Scientist: The target is a DUF2507 domain-containing protein, with this sequence: MNKFMTENTEHANEHVYFINQLYRDFLLPTILGDDNAPILYWAGKRIARHYDLANFEDLSDFFAMAEFGKLEKVKERRSSITFELSGQTVEDRLNSDSKEFSLESGMIAEAVQKETERVTESEINILKKEKKVQITAKFN

The starting minibinder is: SEEDKLLTKEEFKEMIRKTLKEEVGFPEEEINELFEPIDKSSSDGNRKYTLSPVKEFLNYLIFILN

A model of the two together, with the target as the first chain:
């Protein structure tokens, strides 16, 4: 078992579909409009700090437990790391025209910043034909 | 119709600040990091926020950050 499943099994099994389907893809975009992306990006960084997500393995384990999808590190450069997010949950969200992945992007930026000790921000690129989301963490 | 009350952007930001500080316990510096992108992302200065949906959002924010 990964390190994130022990204390809240009954509540964690409420399934992240509630968070992803009802709030993230419908209610929050409606309530927040243009503020949705920056608020969720900020929140993602704070969640990553709270759970001490400090490297790729931590991110991958958390993303699997939270039903965000399968995370892969696909490219490393001197000042950036590119990740791809895929799986059935991602495919379903993209089929419903979801474009909101700022929560995941914030978590990735914070974890990469902790790992590299360099100021890091991330960008999202949706690969809809491939049913994937590409997230690039850029640091200096 | 108190639940339909409209908030200015500054009132919206103040509700966020109060909630994050008092309900979650973030230091002011971390909260200020949120407001810079919100100030830049906003469409025009006339956007209004409806109080009842904002309360729902703030409850959700407490839930995911605690």

Colleague: All structures and binding effects discussed here are computed predictions, not measurements.

Scientist: I'm deciding whether to order the binder's R47→T variant. Is it predicted to bind better or worse than the start?

Colleague: Worse, so the start remains the incumbent, the best design so far. The replacement removes a long, positive side chain from a binder loop. Neither version can be placed reliably on the target, so contacts can't explain the drop.

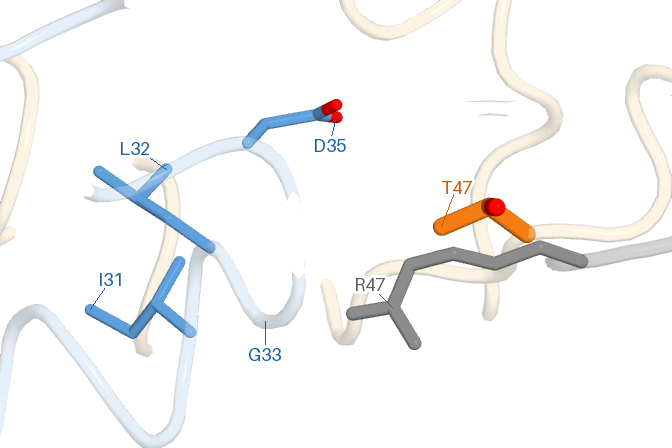
R47→T, with the old side chain gray, the new one orange, and target residues I31, L32, G33 and D35 blue. Dashes in these pictures mark polar contacts in a single prediction; the text follows the consensus of the predictions, so the two can differ.

Scientist: True or false: relative to the incumbent, F26→A would favor binding.

Colleague: True, by a large predicted margin, and this becomes the incumbent. The binder now takes a well-defined position, with the loop alanine against target W42. The bulkier phenylalanine may have obstructed that fit.

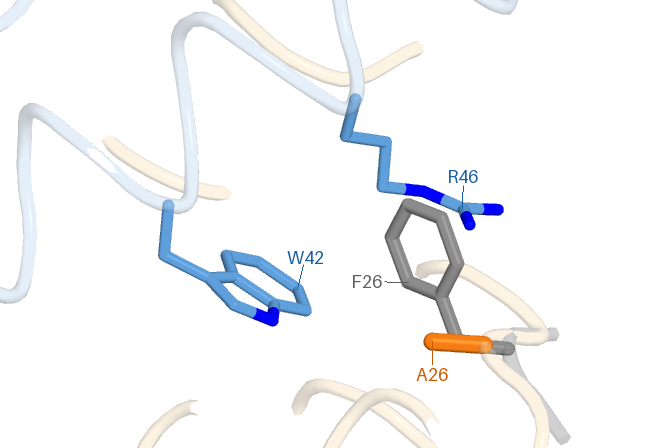
F26→A, with target W42 and R46.

Scientist: Tell me whether Y60→E affects binding.

Colleague: It seems to: predicted binding weakens sharply, so Y60 stays. From the binder's third helix, it rests against target Y23 and L28, while the glutamate variant has no dependable placement. A charged group probably suits that nonpolar patch poorly.

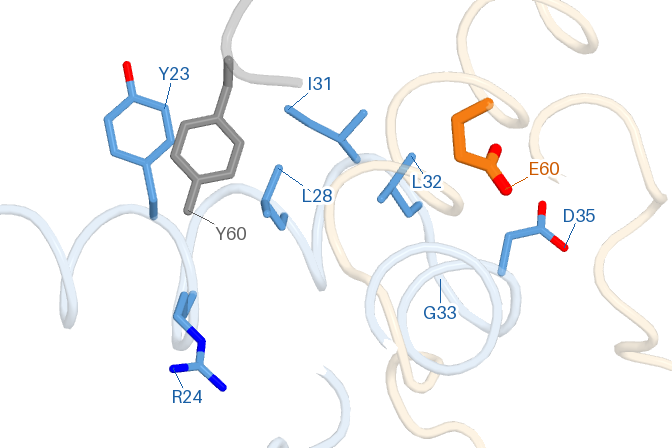
Y60→E laid onto the earlier design's pose, with target Y23, R24, L28, I31 and L32.

Scientist: Should I expect better or worse binding from F12→Y?

Colleague: Expect far worse; the incumbent stands. F12, in the binder's first helix, touches target L32, and adding just a hydroxyl leaves the complex uncertain. That polar group may be hard to accommodate in a snug hydrophobic spot.

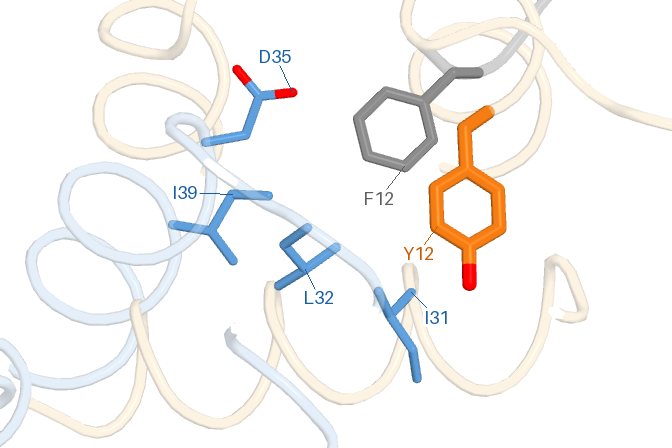
F12→Y laid onto the earlier design's pose, with target I31, L32, D35 and I39.

Scientist: True or false: N46→E + P53→L + Y60→F would favor binding.

Colleague: False; predicted binding falls steeply, and none is kept. In the incumbent, loop residue N46 has no lasting target contact, while in the third helix P53 meets target I31 and Y60 meets target Y23 and L28. The variant can't be positioned with confidence, and this step doesn't separate the three effects.

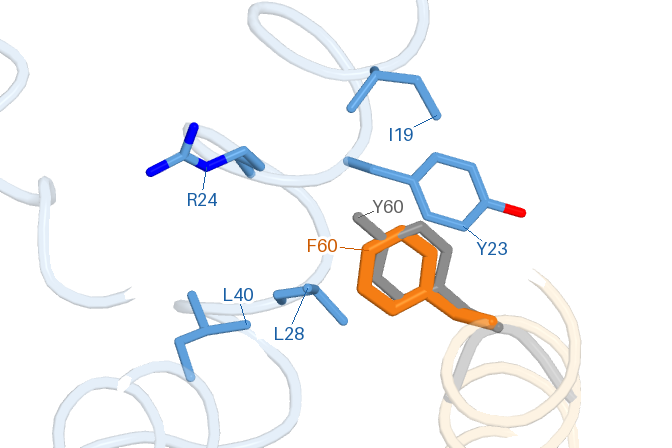
Y60→F, with target I19, Y23, R24, L28 and L40.

Scientist: Does E30→T affect binding?

Colleague: It seems to: predicted binding is much weaker, so E30 stays. From the binder's second helix, it forms salt bridges with target R46 and R49, and both touches target W42 and shares a backbone hydrogen bond with it. With threonine, no reliable arrangement emerges, plausibly because a short, neutral side chain can't pair with those arginines.

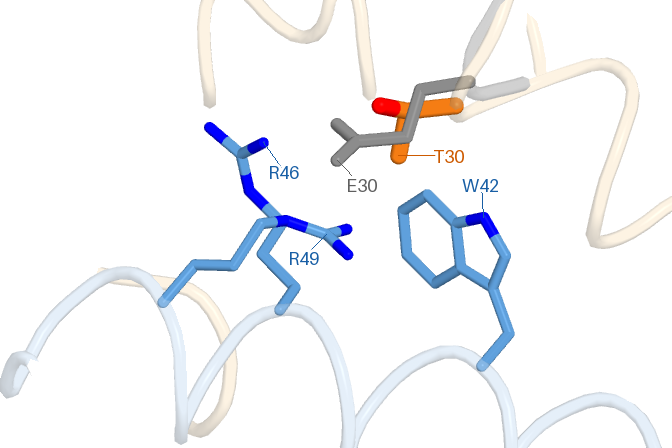
E30→T laid onto the earlier design's pose, with target W42, R46 and R49.

Scientist: If I order P53→G, would it bind better or worse than the incumbent?

Colleague: Better; predicted binding improves, giving a new incumbent. Glycine only grazes target I31, where proline sat against it, and binder A26 no longer rests on target W42. Those losses don't explain a gain, though removing proline's backbone constraint might let the third helix settle better.

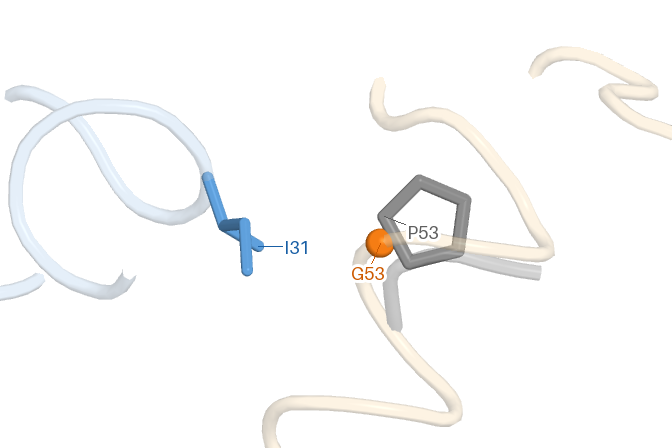
P53→G, with target I31.

Scientist: True or false: Y60→F by itself would favor binding.

Colleague: False; it is predicted to disfavor binding strongly, and tyrosine is retained. Phenylalanine still lies against target Y23 and L28, but binder E56 loses its hydrogen bond to target Y23, and binder E30 its packing against target W42. Together with the glutamate result, this suggests that both the ring and its hydroxyl matter, the latter perhaps indirectly.

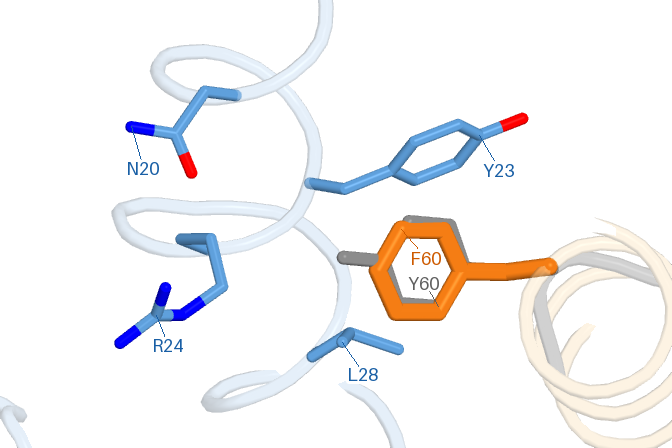
Y60→F, with target N20, Y23, R24 and L28.

Scientist: Tell me whether L65→F affects binding.

Colleague: It seems to: modelled binding weakens greatly, so leucine stays. At the end of the third helix, either side chain meets target W42, A43, R46 and I47. Elsewhere, binder E33 gains a salt bridge with target R49 and binder Y49 a contact with target D35, but binder V24 and E30 stop packing against target R46 and W42, respectively. The larger ring may shift the binder to make room.

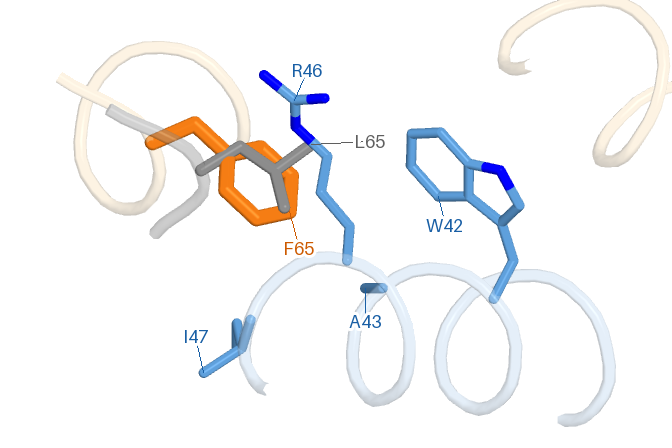
L65→F, with target W42, A43, R46 and I47.

Scientist: Would the P27→E variant bind better or worse?

Colleague: Better in the predictions, and it becomes the incumbent. The loop proline only brushes target R46, and glutamate makes no persistent contact, so the contacts offer no explanation. A freer loop or extra negative charge near the target's arginines might help.

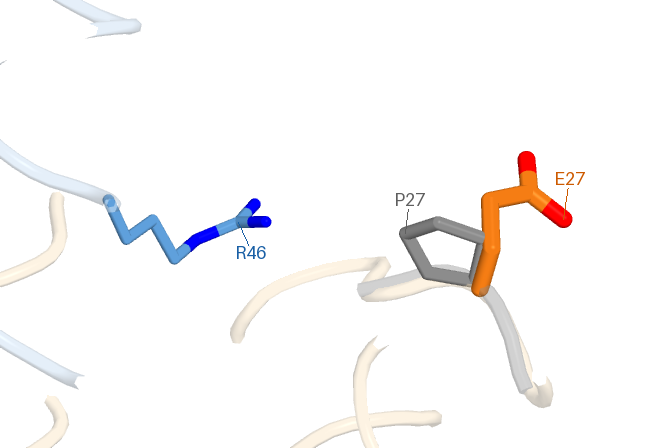
P27→E, with target R46.

Scientist: True or false: P37→L would favor binding.

Colleague: False; predicted binding drops, and the incumbent holds. Proline, in the second helix, sits against target P38, whereas leucine merely skims target P38, Y41 and W42. Binder S41 picks up a contact with target P38, but binder E30 loses its packing against target W42 and R46. Leucine seems to trade a close fit for a loose one.

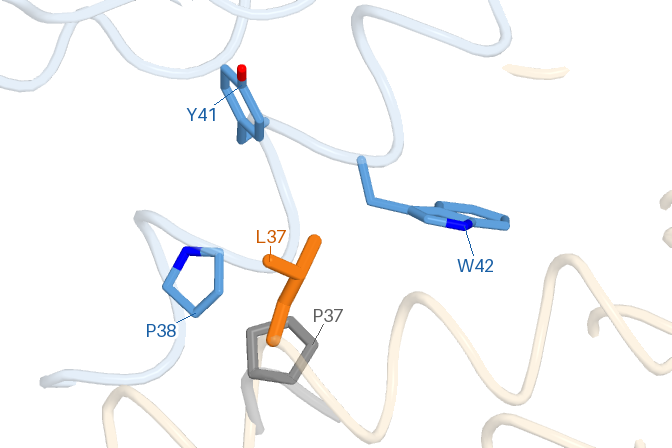
P37→L, with target P38, Y41 and W42.

Scientist: Does L34→E change how the binder binds?

Colleague: It seems to: computed binding is far weaker, so L34 remains. This second-helix leucine lies against target I39 and W42. Glutamate keeps W42 and forms a salt bridge with target R49, but gives up I39. Binder I16 and F35 now reach target W42, and binder L20 reaches target R46, while binder F12 loses target L32 and binder V24 loses both packing and a backbone hydrogen bond with target R46. The new charge pair apparently can't repay the disturbance to the hydrophobic center.

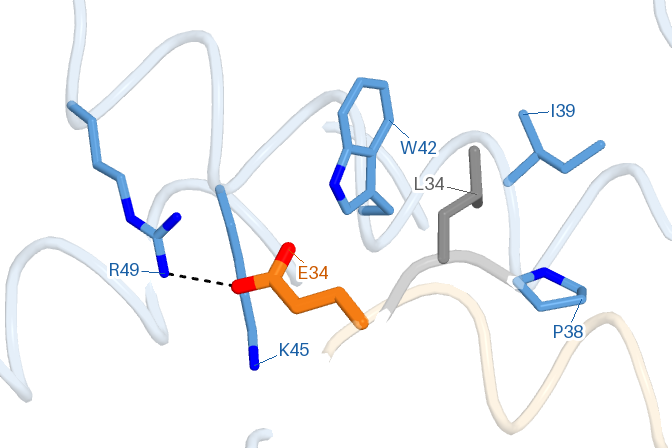
L34→E, with target P38, I39, W42, K45 and R49.

Scientist: I'm considering P37→Y + S41→R + E56→I. Better or worse than the incumbent?

Colleague: Better; predicted binding improves, and all three carry forward. In the second helix, Y37 exchanges proline's contact with target P38 for packing against target Y41 and W42, plus hydrogen bonds to target K45 and E121. Binder R41 leans on target P38, where serine hydrogen-bonded to target D35. In the third helix, I56 meets target I31, replacing glutamate's hydrogen bond to target Y23. Binder K9 also gains a salt bridge with target D35, while binder E30 loses packing against target W42 and R46. Tyrosine's ring and hydroxyl look well matched to that aromatic and charged patch, but no single replacement can take the credit.

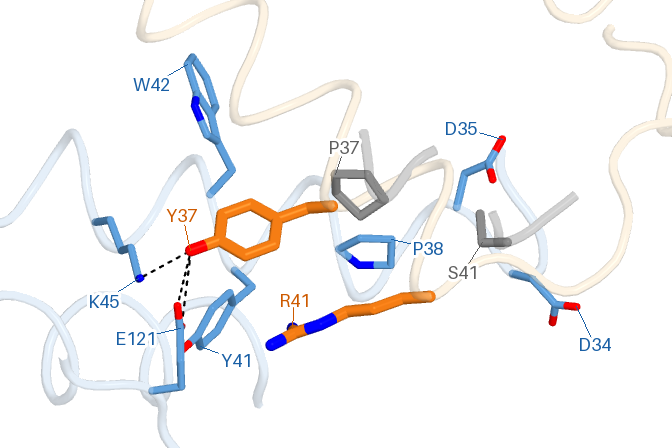
P37→Y + S41→R, with target D35, P38, Y41, W42, K45 and E121.

Scientist: True or false: A26→E + Y37→L + I56→V would favor binding.

Colleague: False; expected binding is much worse, and none is adopted. The variant's position is uncertain, so only the old contacts offer clues. A26 lightly touches target R46, and I56 meets target I31, which the shorter valine might reach less well. Leucine can't make Y37's hydrogen bonds to target K45 and E121. Any of the three could contribute.

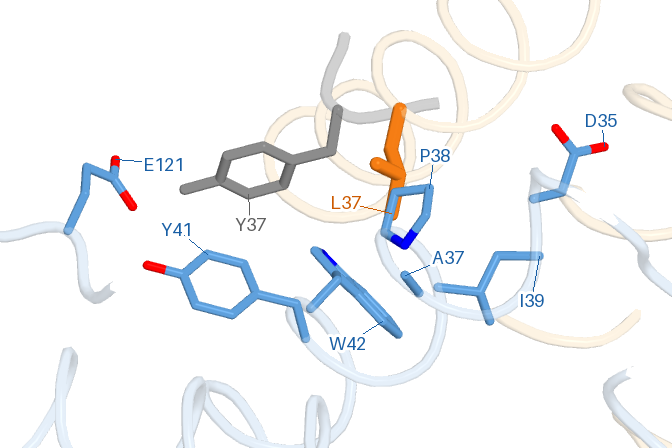
Y37→L laid onto the earlier design's pose, with target P38, Y41, W42 and E121.

Scientist: Tell me whether I38→K + L61→G + L65→F affects binding.

Colleague: It seems to: predicted binding weakens severely, leaving the incumbent in place. I38, in the second helix, rests on target I39; in the third, L61 grazes target A43 and L65 nestles among target W42, A43, R46 and I47. The variant has no trustworthy placement. L65→F was already costly alone, while lysine may bring charge to a nonpolar contact and glycine may loosen the helix.

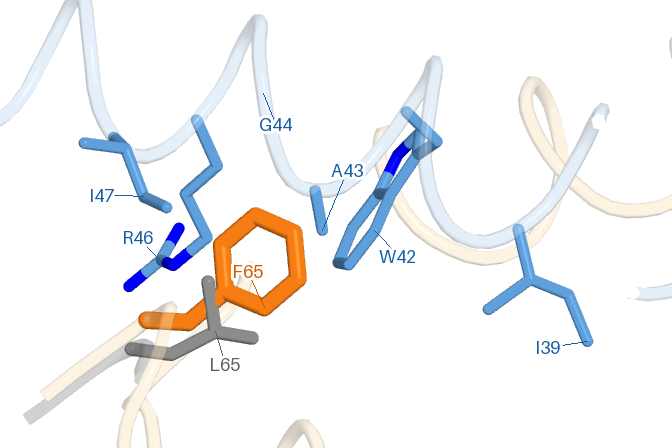
L65→F laid onto the earlier design's pose, with target W42, A43, R46 and I47.

Scientist: Would F12→L + A26→W + Y49→H bind better or worse?

Colleague: Far worse by prediction, so the incumbent is unchanged. There, F12 contacts target L32 and I39, A26 brushes target R46, and loop residue Y49 hydrogen-bonds to target D35. The new complex is too uncertain to read. Tryptophan might crowd position 26 as phenylalanine may have, but the other replacements could hurt too.

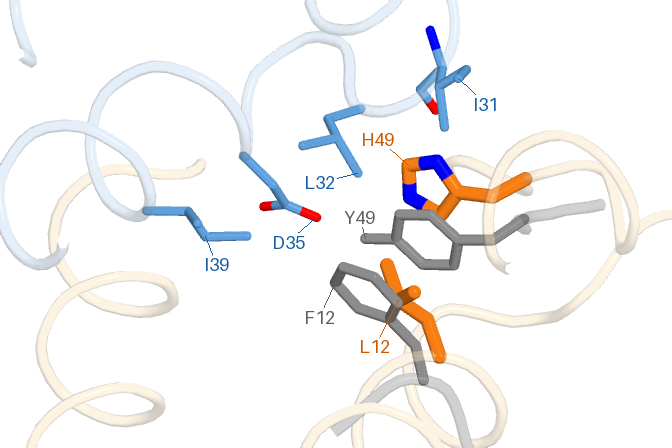
Y49→H + F12→L, with target I31, L32, D35 and I39.

Scientist: True or false: L20→M + R41→P + R47→Y would favor binding.

Colleague: False; the predicted loss is large, and none is kept. In the first helix, methionine preserves leucine's contact with target W42. Proline loses R41's contact with target P38, and tyrosine loses R47's hydrogen bonds to the backbone of target T30 and I31, although binder I38 gains a contact with target D35. The lost anchors, or proline straining the second helix, could account for the drop.

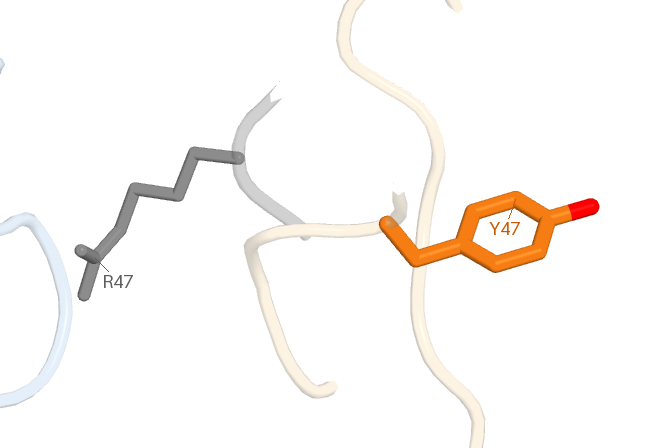
R47→Y, with the old binder laid onto the new pose and no target residue near enough to draw.

Scientist: Which design comes out best overall?

Colleague: The one carrying F26→A + P27→E + P37→Y + S41→R + P53→G + E56→I. It has a confidently modelled interface and is predicted to bind far better than the start. Its sequence is: SEEDKLLTKEEFKEMIRKTLKEEVGAEEEEINELFEYIDKRSSDGNRKYTLSGVKIFLNYLIFILN

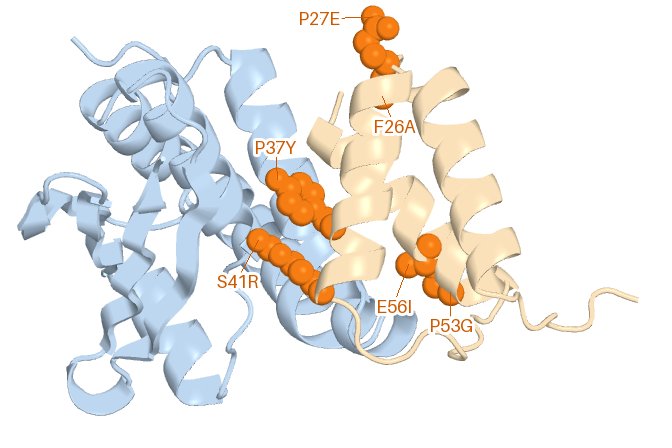
The whole final complex, target pale blue and binder pale orange, with side chains that differ from the start as orange spheres.

Scientist: So what does this target want from a binder?

Colleague: The predictions favor a closely fitted hydrophobic center. Binder F12, L34, I38 and F57 together cover target L28, L32 and I39, binder I56 meets target I31, and binder L20, I64 and L65 cover the stretch from target W42 to I47. They favor tyrosine at binder position 60, against target Y23 and L28, and at 37, where it both packs and hydrogen-bonds, though Y37's contribution is never isolated.

Around that center they favor complementary polar groups: binder E30 for target R46 and R49, binder K9 and Y49 for target D35, and binder R47 for the backbone of target T30 and I31. They also prefer a small residue at binder position 26, and glutamate at 27 and glycine at 53 over proline. The things to avoid, as modelled, are negative charge at 34 or 60, losing it at 30, extra bulk at 26 or 65, and adding a hydroxyl at 12 or removing the one at 60.